Engineer: The target is a single-stranded DNA-binding protein from Nocardioidaceae; the sequence may be one domain of it.

Target sequence: MPIIICFEGRLATEPELIKTPNTDTSVCEAVVMVNHRKKAGEEWVDADATRYEIKAWKRRAEALAARTIGDSIVVIGHVETTSWETDNGTKRYRDTVVVDAIGQTLTT

Starting nanobody, numbered straight along the chain: QVQLQESGGGLVQAGGSLRLSCAASGNTISTLEMGWYRQAPGKEREFVAGIIGSYTKYADSVKGRFTISRDNAKNTVYLQMNSLKPEDTAVYYCAAERAVSGEQYWGQGTQVTVSS

The predicted pose of the binder on its target:
């Protein structure tokens, strides 16, 4: 069962477009930061941002690559985990949000 | 294959200031997370400051004294170090990380020595 995630955030890195050597498939990677605000008395203040690593394939990769740092986007995706063992036998994990749908935020 | 070159280290009196620079080549820093780490003799390398886009993060030990910044046009990251203390003495390393792959790149380091 996939873990489905949806969020609106800003690109914190310039999207990097890469072509796979074997299949010549486009992949694009970037970091998206989701800002949060919270009410403190009668004022709204910033809370810590949430960081997502995103990856997009094929046409979605080319769409993401056309964006630039600071752009506001909406992402619908699923979480993929890669794992490996260190030399000591400890298992490590890395989670990435694979884009299923991506859009430009209309209210930017 | 990002190459990072630190500069600006040296000897400074306690309470003084230094500005470290990290010039990057082989890739634009706008695609990367950039940061500074330090390692004192006999200790593990520790995080000092990081920057991604407009977001910055600092180790508690340096908050309010150190400022990380970037100049994308010069492909350079800076660490402004104010109110230096003897415990800030270390080799300071510039680091870069690619977003999803997590591939890391390190500079050779620059020595900062704070005398009392």
């Amino acid at each position: 069962m996939p873990i489905i995630i949806c969020f609106e955030g800003r690109l914190a890195t310039e999207p990097e477009l890469i072509k796979t050597p074997n299949t010549d498939t486009s992949v694009c990677e970037a970091v998206v930061m989701v800002n949060h605000r919270k009410k403190a008395g009668e004022e709204w203040v910033d809370a810590d941002a949430t960081r997502y690593e995103i990856k997009a394939w094929k046409r979605r990769a080319e769409a993401l690559a056309a964006r630039t740092i600071g752009d506001s986007i909406v992402v619908i995706g699923h979480v993929e985990t890669t794992s490996w063992e260190t030399d000591n036998g400890t298992k490590r994990y890395r989670d990435t949000v694979v884009v299923d749908a991506i859009g430009q935020t209309l209210t930017t | 294959q990002v190459q990072l070159q630190e500069s600006g280290g040296g000897l400074v009196q306690a309470g003084g200031s230094l500005r470290l620079s990290c010039a990057a080549s082989g890739n634009t820093i706008s695609t990367l997370e950039m940061g500074w780490y330090r390692q004192a003799p006999g200790k593990e390398r520790e995080f000092v400051a990081g920057i991604i886009g407009s977001y910055t993060k600092y180790a508690d030990s340096v908050k309010g004294r150190f400022t990380i910044s970037r100049d994308n046009a010069k492909n350079t990251v800076y660490l402004q170090m104010n109110s230096l203390k003897p415990e800030d003495t270390a080799v300071y390393y510039c680091a870069a990380e690619r977003a999803v792959s997590g591939e890391q790149y390190w500079g050779q380091g620059t020595q900062v020595t704070v005398s009392s």

Nothing here has been tested at the bench: structures and binding effects alike are a model's predictions.

The first trial is S30R/E33W, both in CDR1. What do the old residues do?

Analyst: The binder's S30 makes a backbone-to-backbone H-bond with the target's E14, and its E33 forms a salt bridge with the target's R51. The pair of changes is predicted to be harmful, so the start remains the running best. The model doesn't settle on a placement for the variant, so there are no new contacts to read. A likely factor is that W33 has no negative charge to offer R51.

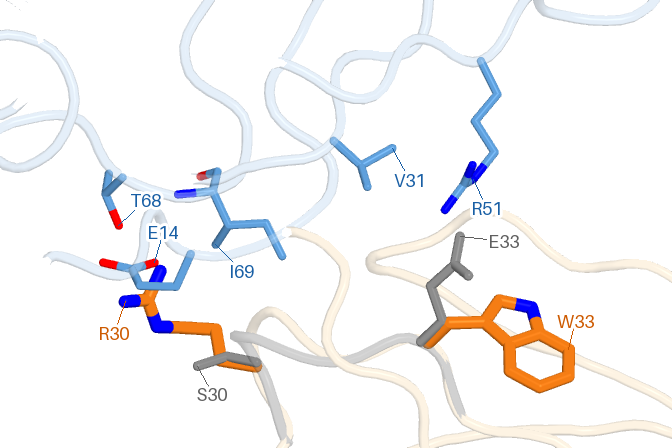
S30R/E33W laid onto the earlier design's pose, with the old side chains in gray, the new ones in orange and target residues, including E14 and R51, in blue. These views use one predicted model apiece and draw its polar contacts as dashes; the description keeps to bonds found in a majority of the models.

Engineer: Next is T31V/E97D/A99D, one change in CDR1 and two in CDR3, again on the start. What is at stake?

Analyst: T31 packs against target E14, E97 pairs with target R94 in a salt bridge, and A99 rests on target A30 while its backbone H-bonds to R94. Predicted affinity decreases, and the start is kept. The variant's binding mode is left unresolved. One plausible reason is D99, which would bring a charge to a spot where a small nonpolar side chain met A30, but the three changes can't be separated.

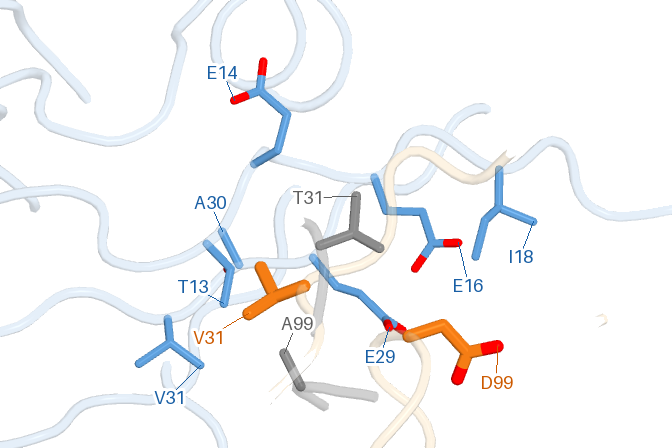
A99D/T31V laid onto the earlier design's pose, near target residues including E14, A30 and V31.

Engineer: Then N27Y in CDR1 with Y55T in CDR2. How much do those positions contribute?

Analyst: N27 only grazes target E16. Y55 does more: it packs on target M33, N35 and A49 and H-bonds to N35. The combination is disfavored by the calculation, so the start carries on. No dependable arrangement emerges for the variant. The smaller T55 has no aromatic ring to cover that patch, which may explain the loss, though N27Y could also contribute.

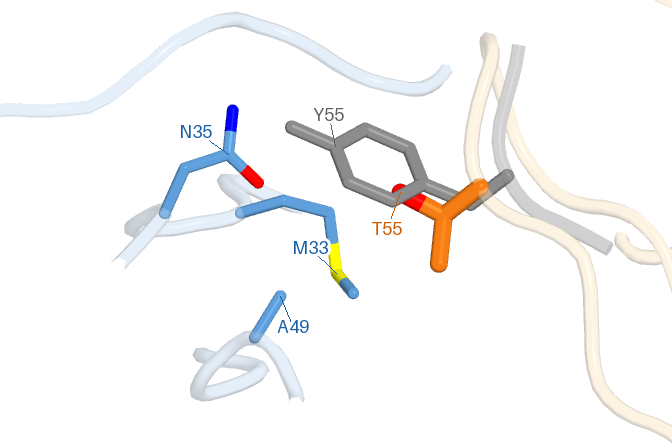
Y55T beside target M33, N35 and A49.

Engineer: What about T31N/R98N? That puts asparagine in both CDR1 and CDR3.

Analyst: In the start, T31 lies against target E14 and R98 makes a salt bridge with target E16. Together the changes are expected to hurt, and the running best is unchanged. Where the new side chains would sit is uncertain. N98 is neutral, so losing the positive charge opposite E16 is a reasonable suspect.

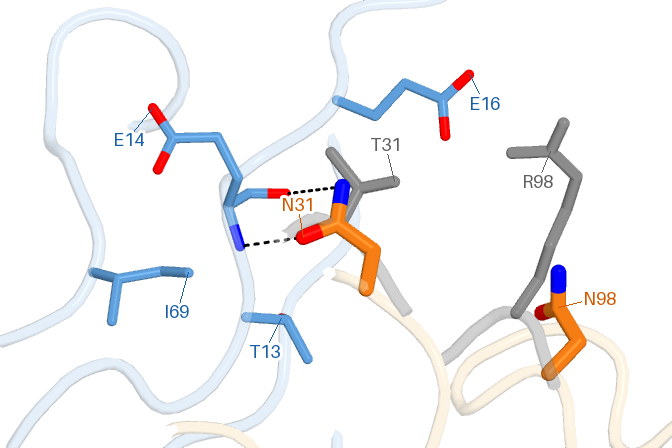
T31N/R98N near target T13, E14, E16 and I69.

Engineer: Y55V/A99V swaps in valine twice. Does a nonpolar side chain suit both places?

Analyst: Y55 covers target M33, N35 and A49 and H-bonds to N35; A99 packs on target A30, with a backbone H-bond to R94. This trial is predicted to be deleterious, and the start stays in place. The model again gives no reliable placement. V55 is nonpolar but lacks the ring and the polar group of tyrosine, a probable cost. Whether V99 matters on its own is unknown.

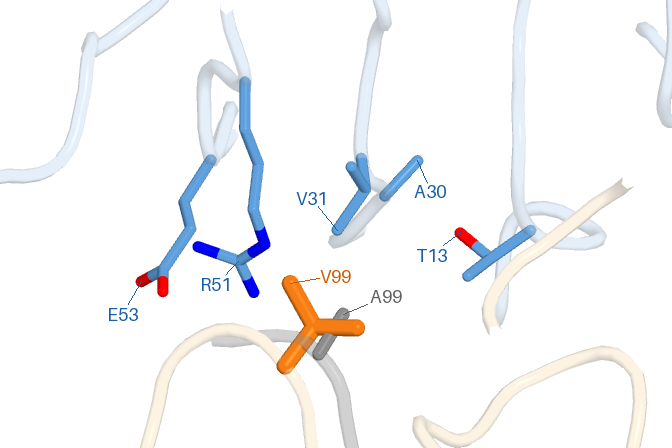
A99V near target residues including A30, V31 and R51.

Engineer: Now S30F/G102E. The old S30 shares a backbone H-bond with target E14, and G102 makes slight contact with target R94.

Analyst: The calculation disfavors it, and the start is retained. The variant's position at the interface is not resolved. A negative E102 near the positive R94 might have looked attractive on charge alone, so the contacts don't explain this result.

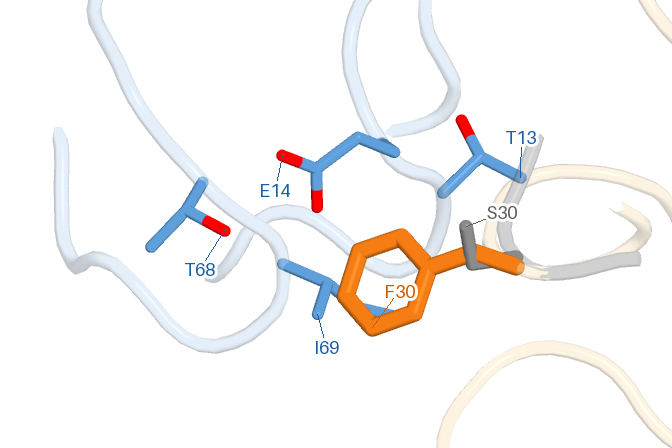
S30F laid onto the earlier design's pose, near target T13, E14, T68 and I69.

Engineer: S30T/Y55W is a gentler pair: one small hydroxyl residue for another, and one aromatic for another. The old contacts are the same E14 backbone H-bond and the M33, N35 and A49 patch.

Analyst: Predicted affinity increases, so S30T/Y55W becomes the running best. T30 keeps the backbone H-bond with target E14. W55 keeps its H-bond to target N35 and now packs on R10, A12, M33 and N35. Elsewhere, T31 shifts from E14 to E16, A99 gains a backbone H-bond to R51 but leaves A30, and V100 leaves T96. The larger aromatic surface of tryptophan probably helps, although S30T came with it.

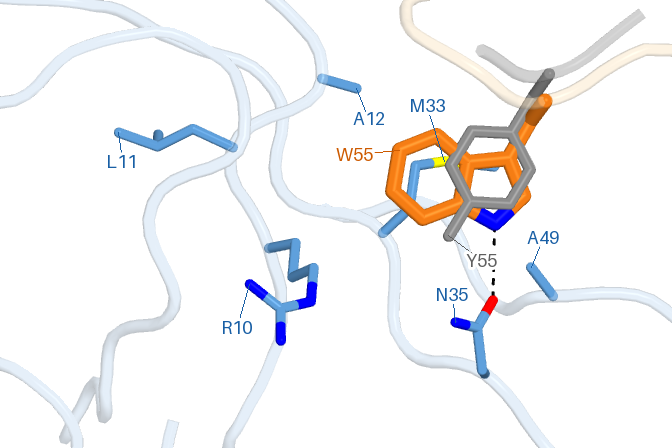
Y55W beside target R10, L11, A12, M33, N35 and A49.

Engineer: On that design, S101A/G102Y changes the far end of CDR3. Is there much to lose?

Analyst: Little: S101 lightly touches target E53 and R94, and G102 lightly touches R94. The trial is predicted to be neutral, so the running best isn't replaced. A101 has no lasting target contact, while Y102 packs on R94. I52 also reaches M33, but the A99 backbone H-bond to R51 disappears. The gains and losses may roughly cancel.

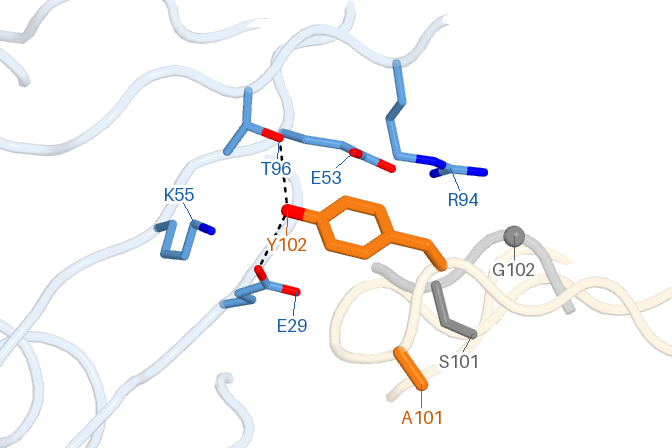
G102Y/S101A near target E29, E53, K55, R94 and T96.

Engineer: I52L/V100A next. I52 packs on target A12, T13 and V31; V100 packs on target E29 and A30. Are these conservative enough?

Analyst: The pair is predicted to be harmful, and the running best stands. L52 still packs on A12 but trades T13 and V31 for M33. A100 keeps E29 and loses A30, as might be expected of a smaller side chain. The trial doesn't show which change costs more.

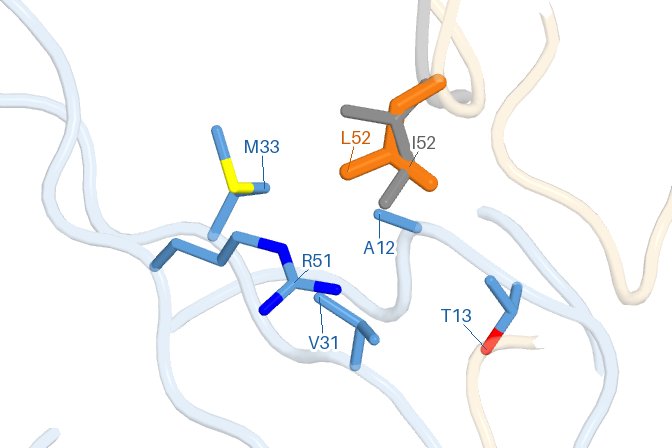
I52L near target A12, T13, V31, M33 and R51.

Engineer: Then G53Q/W55T, both in CDR2. What do they replace?

Analyst: G53 makes a backbone-to-backbone H-bond with target A12. W55 packs on R10, A12, M33 and N35 and H-bonds to N35. Predicted affinity drops sharply, and neither change is carried forward. The binding arrangement can't be modelled with confidence. T55 gives up the broad aromatic surface, a likely part of the damage; the share due to Q53 is unclear.

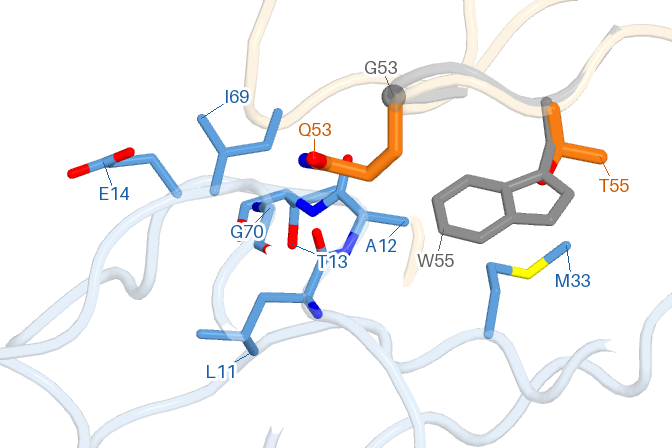
W55T/G53Q laid onto the earlier design's pose, near target residues including A12, E14 and M33.

Engineer: T30S/W55Y/V100L restores two of the starting residues and adds a leucine in CDR3. The old contacts are T30's backbone H-bond with E14, W55's patch with its N35 H-bond, and V100 on E29 and A30. Is that a mild step back?

Analyst: Not mild: it is strongly disfavored by the calculation, and the running best holds. The variant gets no trustworthy placement. Y55 offers less aromatic surface than W55, which fits the direction of the result. Its size is harder to explain, since the start also has S30 and Y55; L100 may matter too.

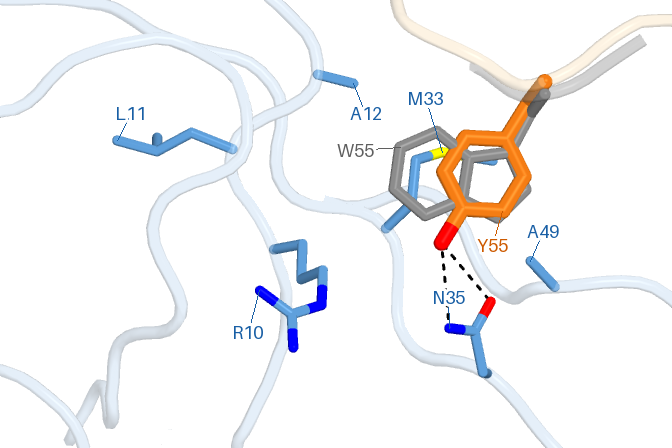
W55Y beside target R10, L11, A12, M33, N35 and A49.

Engineer: I52L returns, now with W55A. I52 still sits on A12, T13 and V31, and W55 still covers R10, A12, M33 and N35 with its H-bond to N35.

Analyst: This is expected to hurt badly, and the running best survives. The model can't place the variant convincingly. Alanine removes nearly all of the side chain at 55, so lost surface is the likeliest reason, with L52 as a possible contributor.

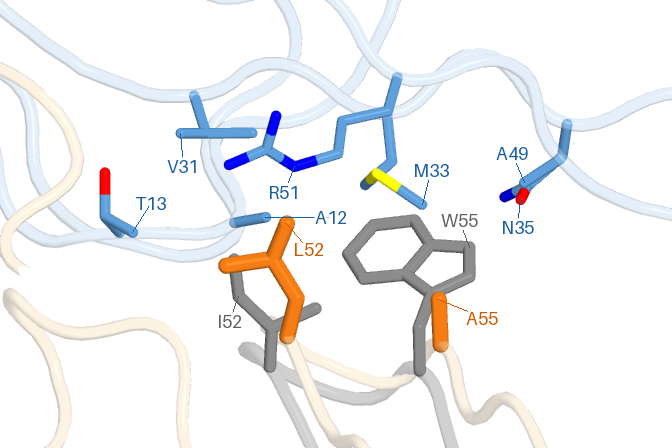
I52L/W55A near target residues including A12, V31, M33 and N35.

Engineer: T28R/T31L/V100F enlarges side chains in CDR1 and CDR3. T28 has no lasting target contact, T31 packs on E16, and V100 packs on E29 and A30.

Analyst: The trio is predicted to be beneficial and becomes the running best. R28 forms a salt bridge with target E14, and L31 packs on E14 and E16. F100 covers E29, A30, E53, I54 and T96, with a backbone H-bond to R94. T30 gains an H-bond to E14 and packs on I69, while A99 loses its backbone H-bond to R51. The larger, aromatic F100 plausibly contributes through its wider packing, but no single change can be credited.

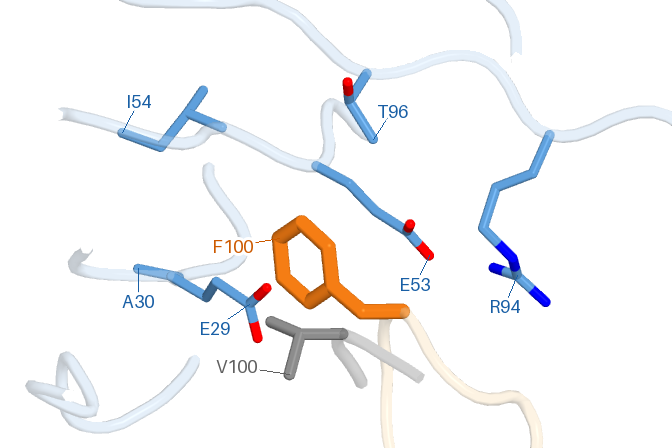
V100F near target E29, A30, E53, I54, R94 and T96.

Engineer: L31G/F100W follows. One side chain vanishes and the other grows. L31 had E14 and E16; F100 had its broad patch and the backbone H-bond to R94.

Analyst: Predicted affinity decreases, so L31 and F100 are kept. G31 just brushes target T13, and W100 packs only on E29. The R28 salt bridge with E14 is lost, as are T30's H-bond to E14 and its packing on I69. E97 regains a salt bridge with R94, but the binder's E33 now lies near the target's E53, a like charge. W100 may simply be too large to fit as F100 does.

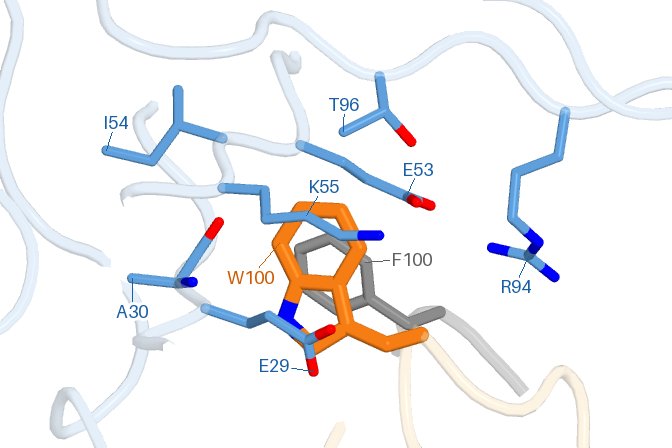
F100W near target residues including E29, A30, E53, I54 and R94.

Engineer: A99P/S101T is next, both in CDR3. A99 lightly touches V31, R51 and E53, and S101 lightly touches R94.

Analyst: The pair is favored by the calculation and joins the running best. P99 packs on target V31, while T101 still only skims R94. T30 loses its packing on I69. Nonpolar contact between P99 and V31 is a sensible explanation, though S101T isn't isolated.

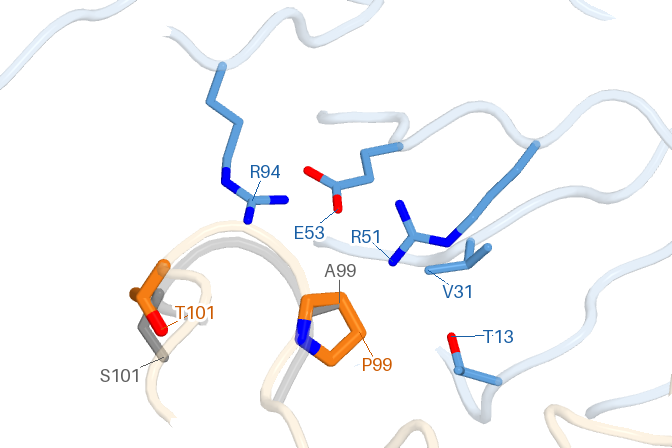
A99P/S101T near target T13, V31, R51, E53 and R94.

Engineer: With R28K/L31I, charge and nonpolar character are both preserved. R28 now only grazes E14, and L31 packs on E14 and E16. Does the exchange matter?

Analyst: It is predicted to be harmless but no improvement, so R28 and L31 remain. K28 has no lasting target contact, and I31 makes only light contact with T13, E14 and E16. Similar charge and polarity may account for the tolerance.

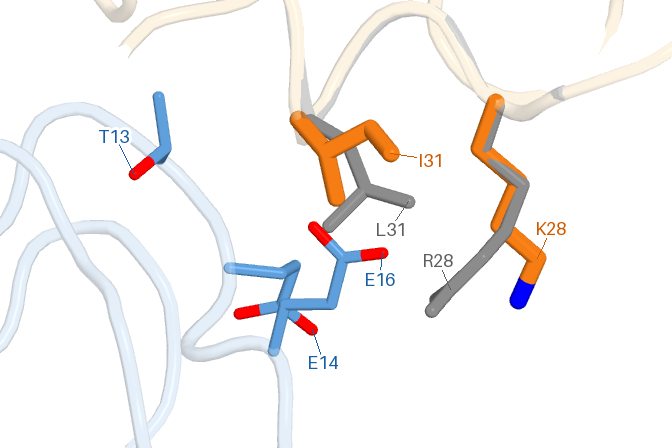
L31I/R28K near target T13, E14 and E16.

Engineer: T30D/P99D/F100L brings in two acids. T30 has its backbone H-bond with E14, P99 packs on V31, and F100 has its broad patch plus backbone H-bonds to E53 and R94.

Analyst: The trial is predicted to be highly deleterious, and all three changes are dropped. The variant's placement remains unclear. D30 would bring negative charge close to E14, a probable repulsion, but D99 and L100 may be just as costly.

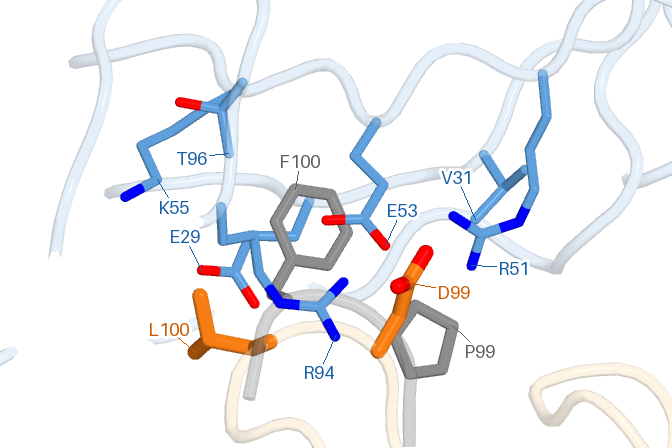
F100L/P99D laid onto the earlier design's pose, near target residues including E29, V31, E53 and R94.

Engineer: I52L/T101E pairs a familiar CDR2 change with a new acid in CDR3. I52 packs on A12, T13 and V31; T101 lightly touches R94.

Analyst: Predicted affinity falls steeply, and the running best is unchanged. L52 packs on A12 and M33 but loses T13 and V31. E101 still only skims R94, despite the opposite charge. The lost I52 packing may contribute, but the contacts don't account for so large a fall.

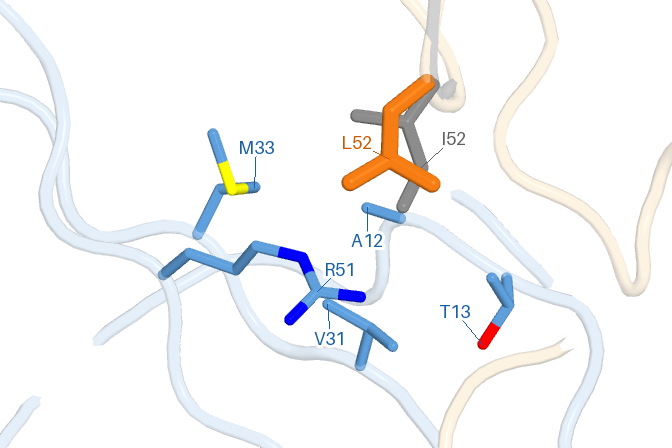
I52L near target A12, T13, V31, M33 and R51.

Engineer: Which design is best overall, then?

Analyst: The one reached with A99P/S101T. Relative to the start it carries T28R, S30T, T31L, Y55W, A99P, V100F and S101T, and its predicted affinity is far higher.

Final nanobody: QVQLQESGGGLVQAGGSLRLSCAASGNRITLLEMGWYRQAPGKEREFVAGIIGSWTKYADSVKGRFTISRDNAKNTVYLQMNSLKPEDTAVYYCAAERPFTGEQYWGQGTQVTVSS

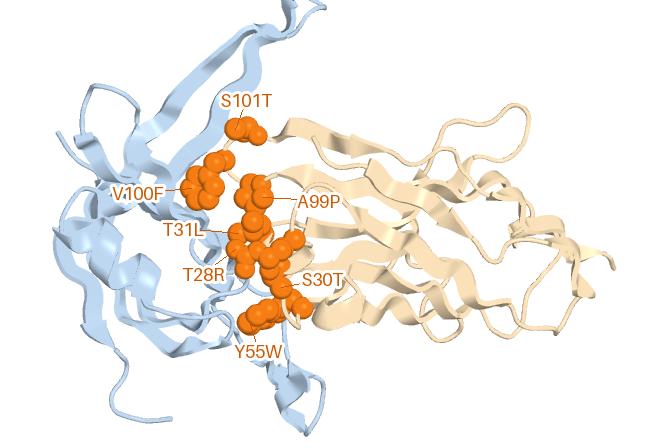
The whole final complex, with the target in pale blue, the binder in pale orange and the side chains that differ from the start as orange spheres.

Engineer: What does this target want from a binder?

Analyst: The predictions favor a large aromatic at 55, with tryptophan ahead of tyrosine. It covers target R10, A12, M33 and N35 and H-bonds to N35. Threonine, valine and alanine there all appear in disfavored trials, always alongside other changes.

At 100, phenylalanine is the best supported choice, spanning E29, A30, E53, I54 and T96. Alanine, leucine and tryptophan all occur in disfavored combinations, so neither nonpolar character nor size alone is enough. At 99, proline against V31 is favored, while aspartate is best avoided; valine fared poorly only alongside the loss of Y55.

Keep I52 on A12, T13 and V31: leucine is in three disfavored trials, though never alone. Keep G53 for its backbone H-bond with A12. Position 30 suits a small threonine making a backbone H-bond with E14; arginine, phenylalanine and aspartate all came in disfavored sets. At 31, leucine is favored and isoleucine tolerated, but the glycine, asparagine and valine trials went badly.

Charge matters too. Retain E33 opposite R51 and R98 opposite E16, since the trials that removed either charge were disfavored. A positive residue at 28 is acceptable, but its pairing with E14 doesn't persist in the final design. Positions 101 and 102 touch the target lightly and tolerated A101 with Y102, yet both trials adding an acid there were disfavored. Because most changes came in groups, these are preferences to test singly, not settled rules.